# Shaping a nanobody against a Pedobacter TlpA family protein

The surface covered by this nanobody lies mainly near the C-terminus of its target, a TlpA family protein disulfide reductase from Pedobacter. There a helix bearing a lysine, an arginine and small or greasy side chains runs into a loop. Every structure and binding outcome here comes from computation, not from measurement.

Target: MKKITIICVMALLCLKKLKAGRPKLKAYLLTTILLCILNEQMIAQTIKPLKIGDRLPETFWIAKRIIVEGEQAQESSFQQYKGKAMLLDFWATWCGACLNDFPKMNQLQTKLTKQLKVLLININAKDSPNALLQMIKKQEAPFDLAMVANDLPTNNMFPVSSIPHYIWVGSDGRIKAITGADAVTINQLKRLIAGLELNLKSKVN

Starting nanobody: EVQLVESGGGLVQAGGSLRLSCVASGITIEDHFIAWYRQPPGNERDWVATIAGDEIAYADSVKGRFTVSRDNAKNTLYLQMNSLEPEDTATYYCWDIDSEIWGQGTLVTVSS

The two are predicted to dock like this:
Amino acid sequence: MKKITIICVMALLCLKKLKAGRPKLKAYLLTTILLCILNEQMIAQTIKPLKIGDRLPETFWIAKRIIVEGEQAQESSFQQYKGKAMLLDFWATWCGACLNDFPKMNQLQTKLTKQLKVLLININAKDSPNALLQMIKKQEAPFDLAMVANDLPTNNMFPVSSIPHYIWVGSDGRIKAITGADAVTINQLKRLIAGLELNLKSKVN
Amino acid sequence: EVQLVESGGGLVQAGGSLRLSCVASGITIEDHFIAWYRQPPGNERDWVATIAGDEIAYADSVKGRFTVSRDNAKNTLYLQMNSLEPEDTATYYCWDIDSEIWGQGTLVTVSS
């Protein structure tokens, strides 16, 4: 992208310096500038933030992540979770409120093992897979929950401004709610699994 | 002991109708979150519909064609399937979310 932009700027500068009477060179430069503009338009895709009602795109499911669970950090995708209701719990190691919610999330995952997947989506690039493994060893993070180290694919789809932050995904792969921690209860998760409407107050940023 | 027993499966031509039953014992079906799932041959189980109290929800693929109802006196859940398509061919299960108990399933085959 930066190389193409530089080429476009240089072509424009060359065009500005051209004298009248060189129509073939002018046409080449104008064609080059036009192709640059078209190429940038064709390449530039804005990832729009996902909102309530949107279906998770295929790129969410197939993208590779480092998933830390138990005593292992492994590269994997979320394809194995297709068809389950999901609770995306956005956190970082510096977020005390997030850490205080871990026992609750572990209880909910244990109670709803077959129908729900709780994913702890880490938003901090400095929270390496080894740092997460050390937290598990020190019993500062739950052994049985899947933690996703520096989940850029997910974080790009959901620009979270504050944590704790929870995204509720139905078994149909659609976003059903965006909430804080206080909305996360066993009864509301049963409703999510059941495909029933969630009567939850949406979190603003 | 919680048990769910499905029945009413069979062979039906496309465009036809079939009614499935799920008879519960060991629970009061009105007080539970009960769902219909289906498992197409060689595939995973897919959610079809749920009933919880007076609330009912349907998967998009069956809305307008399938109807869930409940007979509390018989402790029985029904799935009325209309306008059946070959893609509806599956083993149909009822599932009690609260007790995590599945029925044995009943096979529905929809022929072209």

Residues are numbered sequentially along each chain, not by an antibody scheme. Mutations are always in the binder, and each mutant is compared with the parent, the best design so far.

## A57V

Binder A57, in CDR2, rests against target L196. Up, down or flat: how does valine here affect binding?

Prediction: Down, by a lot. The mutant has no reliable modelled pose. A branched side chain may need more room than this spot beside the target's loop offers.

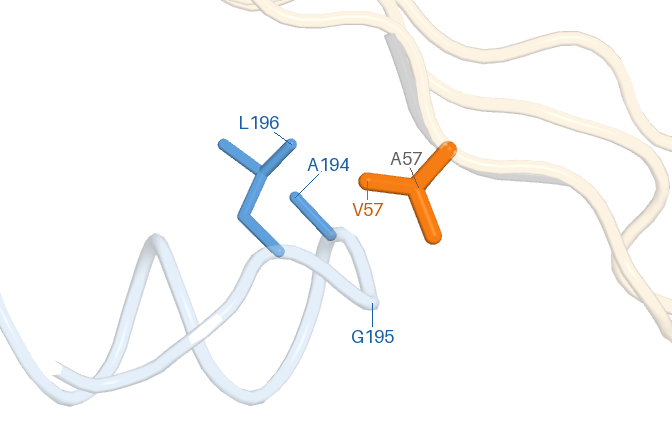
A57V laid onto the parent's pose near target A194, G195 and L196, with the old side chain gray, the new one orange and target residues blue. Throughout, dashed lines are the polar contacts of just the one model drawn; the text counts only contacts that most of the models share.

## S99T

Binder S99, in CDR3, makes no lasting contact with the target. Suppose it became threonine: what would happen to binding?

Prediction: Probably little change. T99 also stays clear of the target, which may explain the tolerance, although binder A57 loses its contact with target L196. The parent stays.

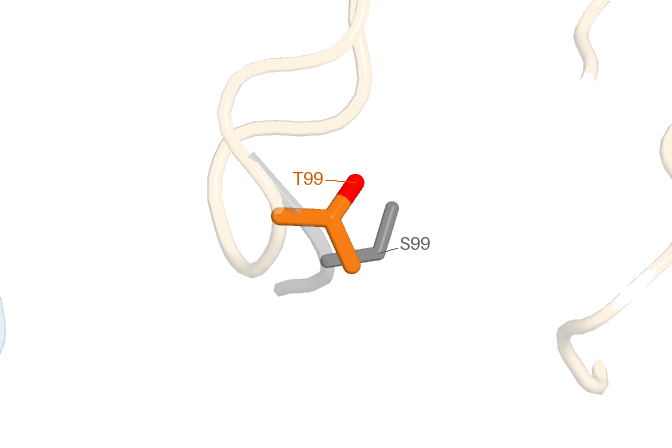
S99T, with no target residue near enough to draw.

## F33D/T50D

Binder F33, in CDR1, lies against target K190, R191 and L196. Binder T50, in CDR2, touches target A194 and hydrogen-bonds to its backbone. A colleague thinks that aspartate at both positions would weaken binding. Is that so?

Prediction: Yes, greatly. No convincing complex emerges. Despite the positive residues nearby, burying carboxylates against nonpolar atoms is probably costly, though neither mutation can be blamed alone.

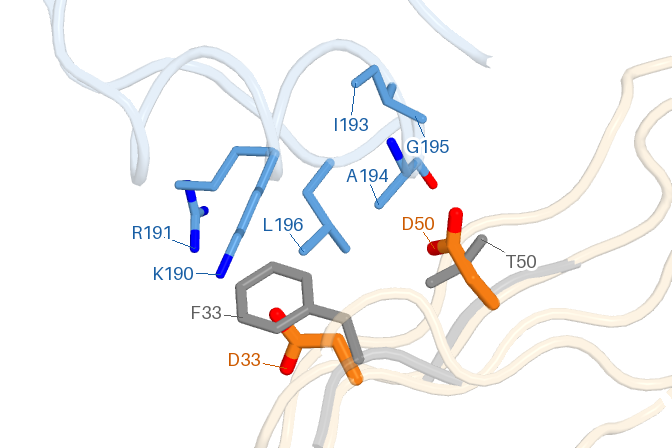
F33D/T50D laid onto the parent's pose, facing target K190, R191, A194 and L196.

## E55Y/W95Y

Binder E55, in CDR2, forms a salt bridge with target R191, while W95, in CDR3, leans on target Q115 and I193. Is complex formation favored or disfavored by tyrosine at both?

Prediction: Disfavored. The mutant's placement is uncertain. Removing a charge pair, shrinking the tryptophan's broad face, or both could be responsible.

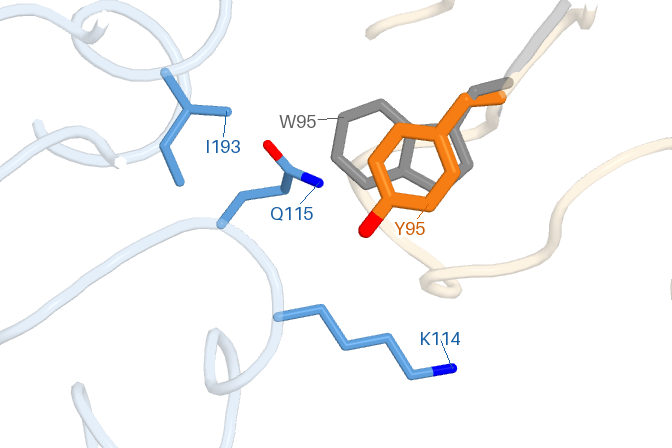
W95Y beside target K114, Q115 and I193.

## T50E

Glutamate replaces binder T50, the hydrogen-bond partner of target A194's backbone. Might this mutant be expected to bind more poorly?

Prediction: Yes, far more poorly. It settles into no dependable pose. Glutamate is longer, is charged and lacks threonine's hydroxyl, so it probably fits badly against the end of the target helix.

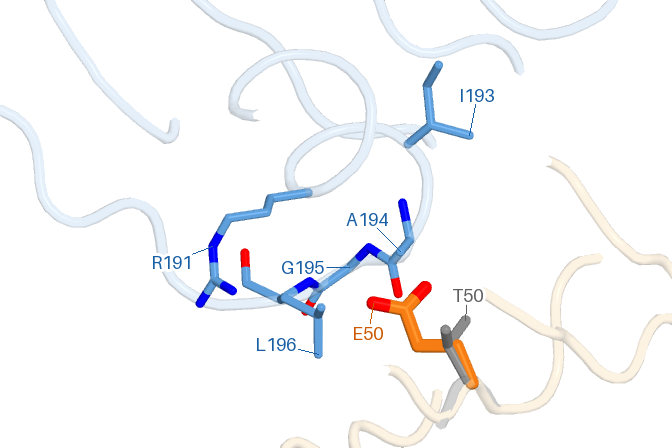
T50E laid onto the parent's pose near target R191, A194 and L196.

## A57T

Threonine replaces binder A57, whose methyl group meets target L196. If we are choosing designs to keep, should this one bind worse than the parent?

Prediction: Yes, much worse. No trustworthy pose is found. Threonine is polar but shaped like valine, which suggests that bulk is the difficulty in this parent.

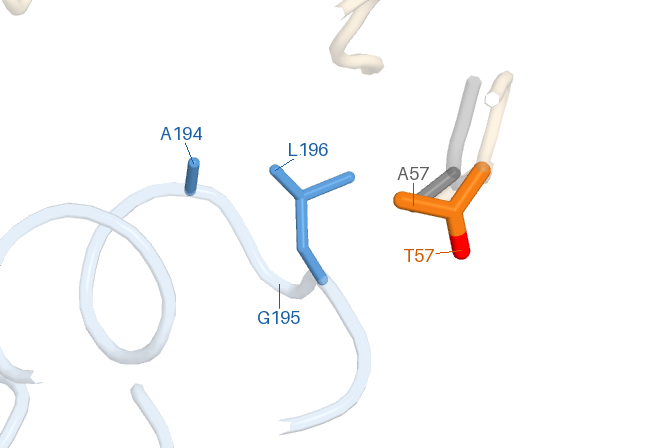
A57T next to target A194, G195 and L196.

## T50I/E100K

Isoleucine replaces binder T50 at target A194, and lysine replaces CDR3's E100, which only grazes target K111 and L112. Does binding go up, down or stay flat?

Prediction: Sharply down. The complex cannot be placed with confidence. Isoleucine cannot make threonine's side-chain hydrogen bond, and lysine adds positive charge near a target lysine. Either could matter.

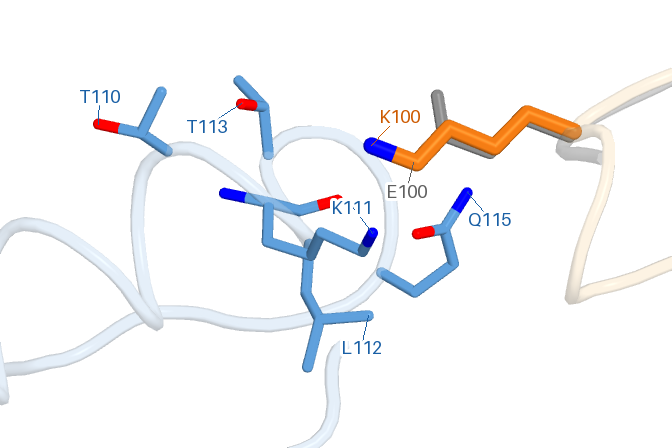
E100K laid onto the parent's pose near target K111, L112 and Q115.

## A57I

Suppose binder A57, in contact with target L196, became isoleucine. What would happen to binding?

Prediction: It would probably weaken greatly. Again there is no credible pose. Valine, threonine and isoleucine all branch close to the backbone, and this parent seems to lack space for that.

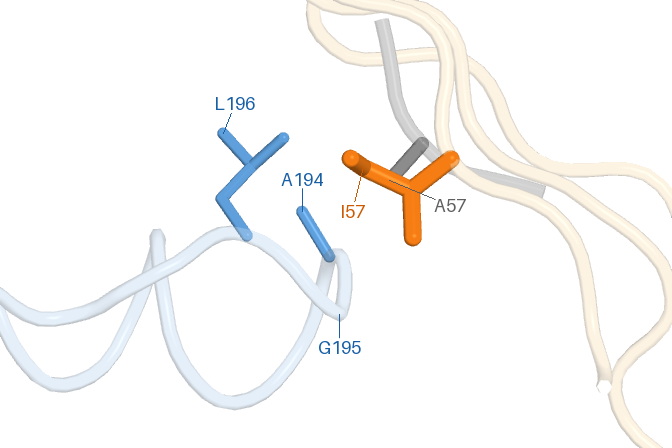
A57I beside target A194, G195 and L196.

## T50F/E55L

Phenylalanine replaces binder T50 at target A194, and leucine replaces E55, the partner of target R191. Is a colleague justified in expecting poorer binding?

Prediction: Yes, and the drop is large. No well-defined complex results. The added greasy surface apparently cannot make up for a lost hydrogen bond and salt bridge, and the ring may also crowd the site.

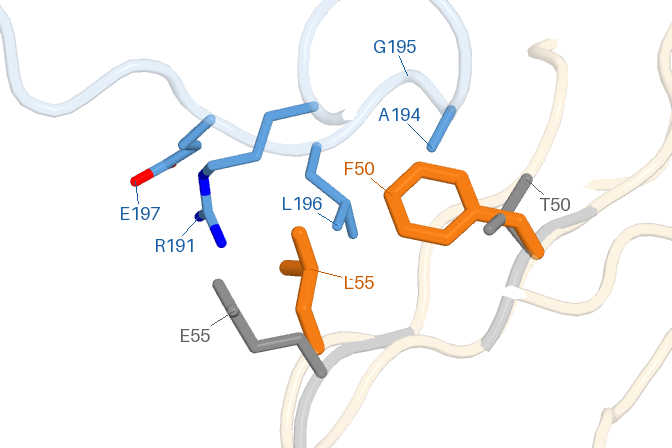
T50F/E55L laid onto the parent's pose near target R191, A194 and L196.

## F33M

Methionine replaces binder F33, whose ring lies across target K190, R191 and L196. Is complex formation favored or disfavored?

Prediction: Favored. M33 keeps the contact with target L196, and the interface shifts around it. Binder E100 takes over from D98 as the salt-bridge partner of target K190, and binder A57 eases off L196. Framework D60 gains a salt bridge with target R55, though it also nears the like-charged target D172.

A flexible side chain may let the nanobody settle in a way the rigid ring does not. This mutant becomes the parent.

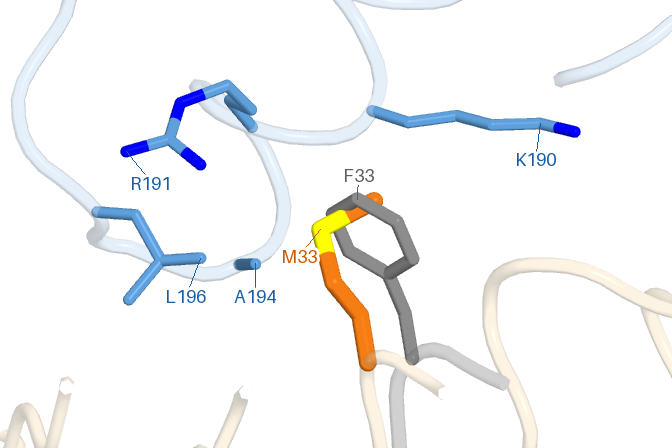
F33M facing target K190, R191, A194 and L196.

## M33Y/S99T

Tyrosine replaces binder M33, which touches target L196, and threonine replaces S99, which has no stable contact. Might poorer binding be expected?

Prediction: Yes, poorer binding is expected. Y33 touches target R191 and L196, and the surrounding contacts revert: binder D98 pairs with target K190 again, while the D60 and E100 salt bridges vanish. Since S99T alone changed little in the earlier parent, the returning ring is the likelier cause.

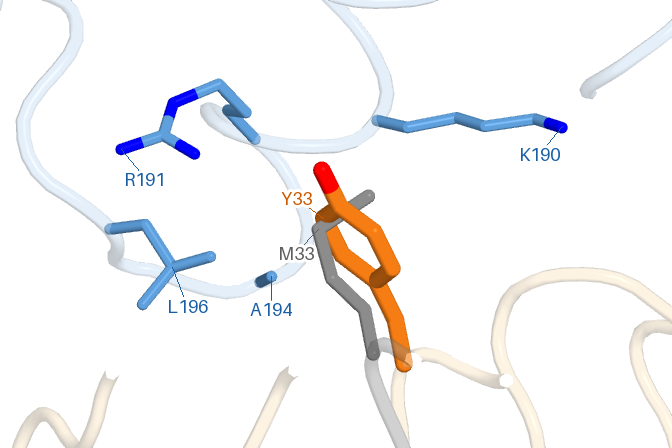
M33Y facing target K190, R191, A194 and L196.

## A52Y/D54T

In CDR2, A52 only brushes target L196 and D54 has no regular partner. Should a mutant with tyrosine at 52 and threonine at 54 bind worse than the parent?

Prediction: No, it should bind better. Y52 rests on target L196, while T54 still makes no consistent contact. Binder M33 gains contact with target K190, and binder W102 leaves target Q115. Fuller cover of the leucine is a plausible reason, though neither mutation is tested alone. Both are carried forward.

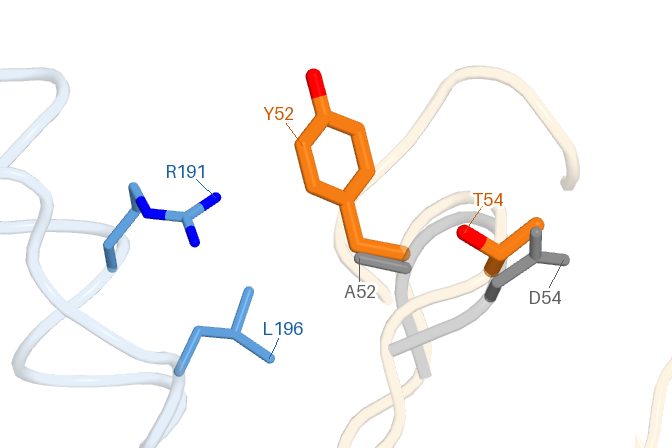
A52Y/D54T near target R191 and L196.

## T50G/A57T

Binder T50 now touches target A194 and L196, keeping its hydrogen bond to the A194 backbone. Binder A57 skims target A194, G195 and L196. With glycine at 50 and threonine at 57, is binding up, down or flat?

Prediction: Down. G50 hardly reaches the target, while T57 sits against target G195 and hydrogen-bonds to its backbone. Binder Y37 and W47 gain hydrogen bonds to the backbones of target I193 and A194, respectively, and binder E55 meets target L196.

Glycine, or the changed parent, may leave room for T57, but the new bonds apparently do not repay the loss of T50's snug fit. The parent stays.

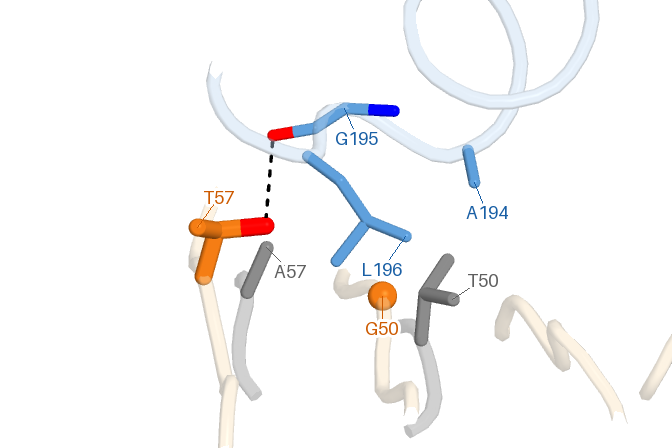
T50G/A57T along target A194, G195 and L196.

## Y52E/E55Q

Binder Y52 covers target L196, and E55 pairs with target R191. Suppose they became glutamate and glutamine, respectively: what would happen to binding?

Prediction: It would likely weaken a great deal. E52 forms its own salt bridge with target R191 and still touches L196, but Q55 only grazes target R191, L196 and E197. Binder M33 loses contact with target K190 and R191. Relocating the charge seems a poor trade, perhaps because it puts a carboxylate where a ring covered the leucine.

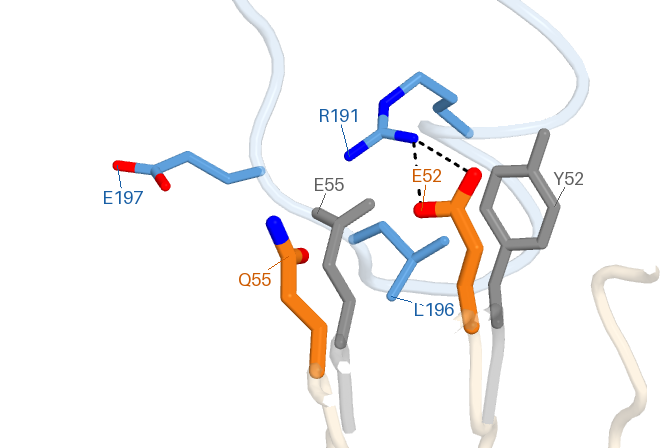
Y52E/E55Q near target R191, L196 and E197.

## I97M/D98T

In CDR3, I97 lies against target K190 and A194, while D98 has only a glancing contact with K190. A colleague expects methionine at 97 and threonine at 98 to weaken binding. Would you agree?

Prediction: No, it should bind more strongly. M97 touches target K190, I193 and A194, and its backbone hydrogen-bonds to K190, which T98 merely brushes. Binder Y37 gains contact with target Q115, A57 with target G195 and E100 with target K190, while binder W95 lets go of target I193.

Methionine's reach along the helix may explain the gain, though T98 could contribute. Both mutations are kept.

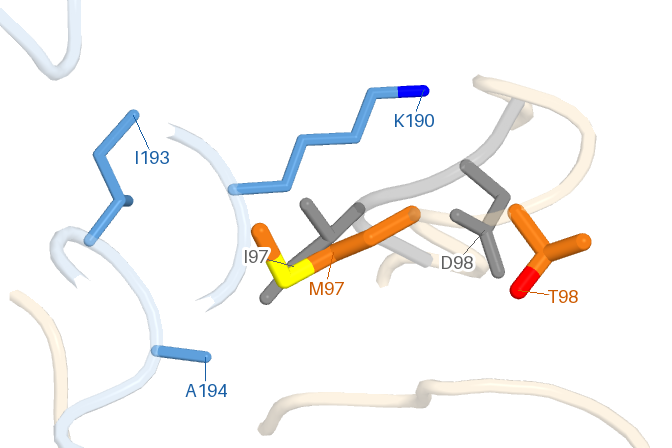
I97M/D98T against target K190, I193 and A194.

## What this target wants from a binder

The best design carries F33M/A52Y/D54T/I97M/D98T. It has a confidently modelled interface and is predicted to bind far better than the starting nanobody.

Final nanobody: EVQLVESGGGLVQAGGSLRLSCVASGITIEDHMIAWYRQPPGNERDWVATIYGTEIAYADSVKGRFTVSRDNAKNTLYLQMNSLEPEDTATYYCWDMTSEIWGQGTLVTVSS

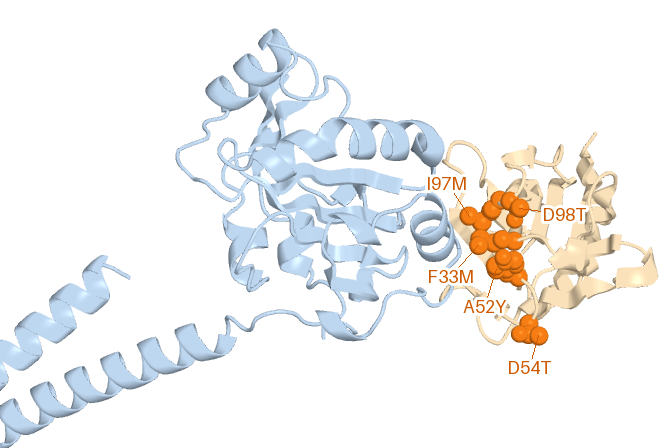
The whole final complex, with the target pale blue, the binder pale orange and side chains that differ from the start as orange spheres.

The predictions favor close, mostly nonpolar cover of the target from K190 to L196. Binder position 33 does better with flexible methionine than with an aromatic ring. Tyrosine at 52 against target L196 and methionine at 97 along the helix also appear to suit, although each arrives with a second mutation.

At the center, the predictions favor keeping binder T50, hydrogen-bonded to target A194's backbone, and a small alanine at 57. Binder W47 rests on target A194 and G195, and Y37 and W95 on target Q115. Around this core, acidic binder residues meet basic target ones: E55 with R191, E100 with K190, and D60 with R55.

The changes to avoid, by these predictions, are branched side chains at 57, charge or bulk at 50, and combinations that strip the acid from 55 or put one at 33 or 52. An added salt bridge or hydrogen bond does not ensure better predicted binding if the close fit around target A194 and L196 suffers.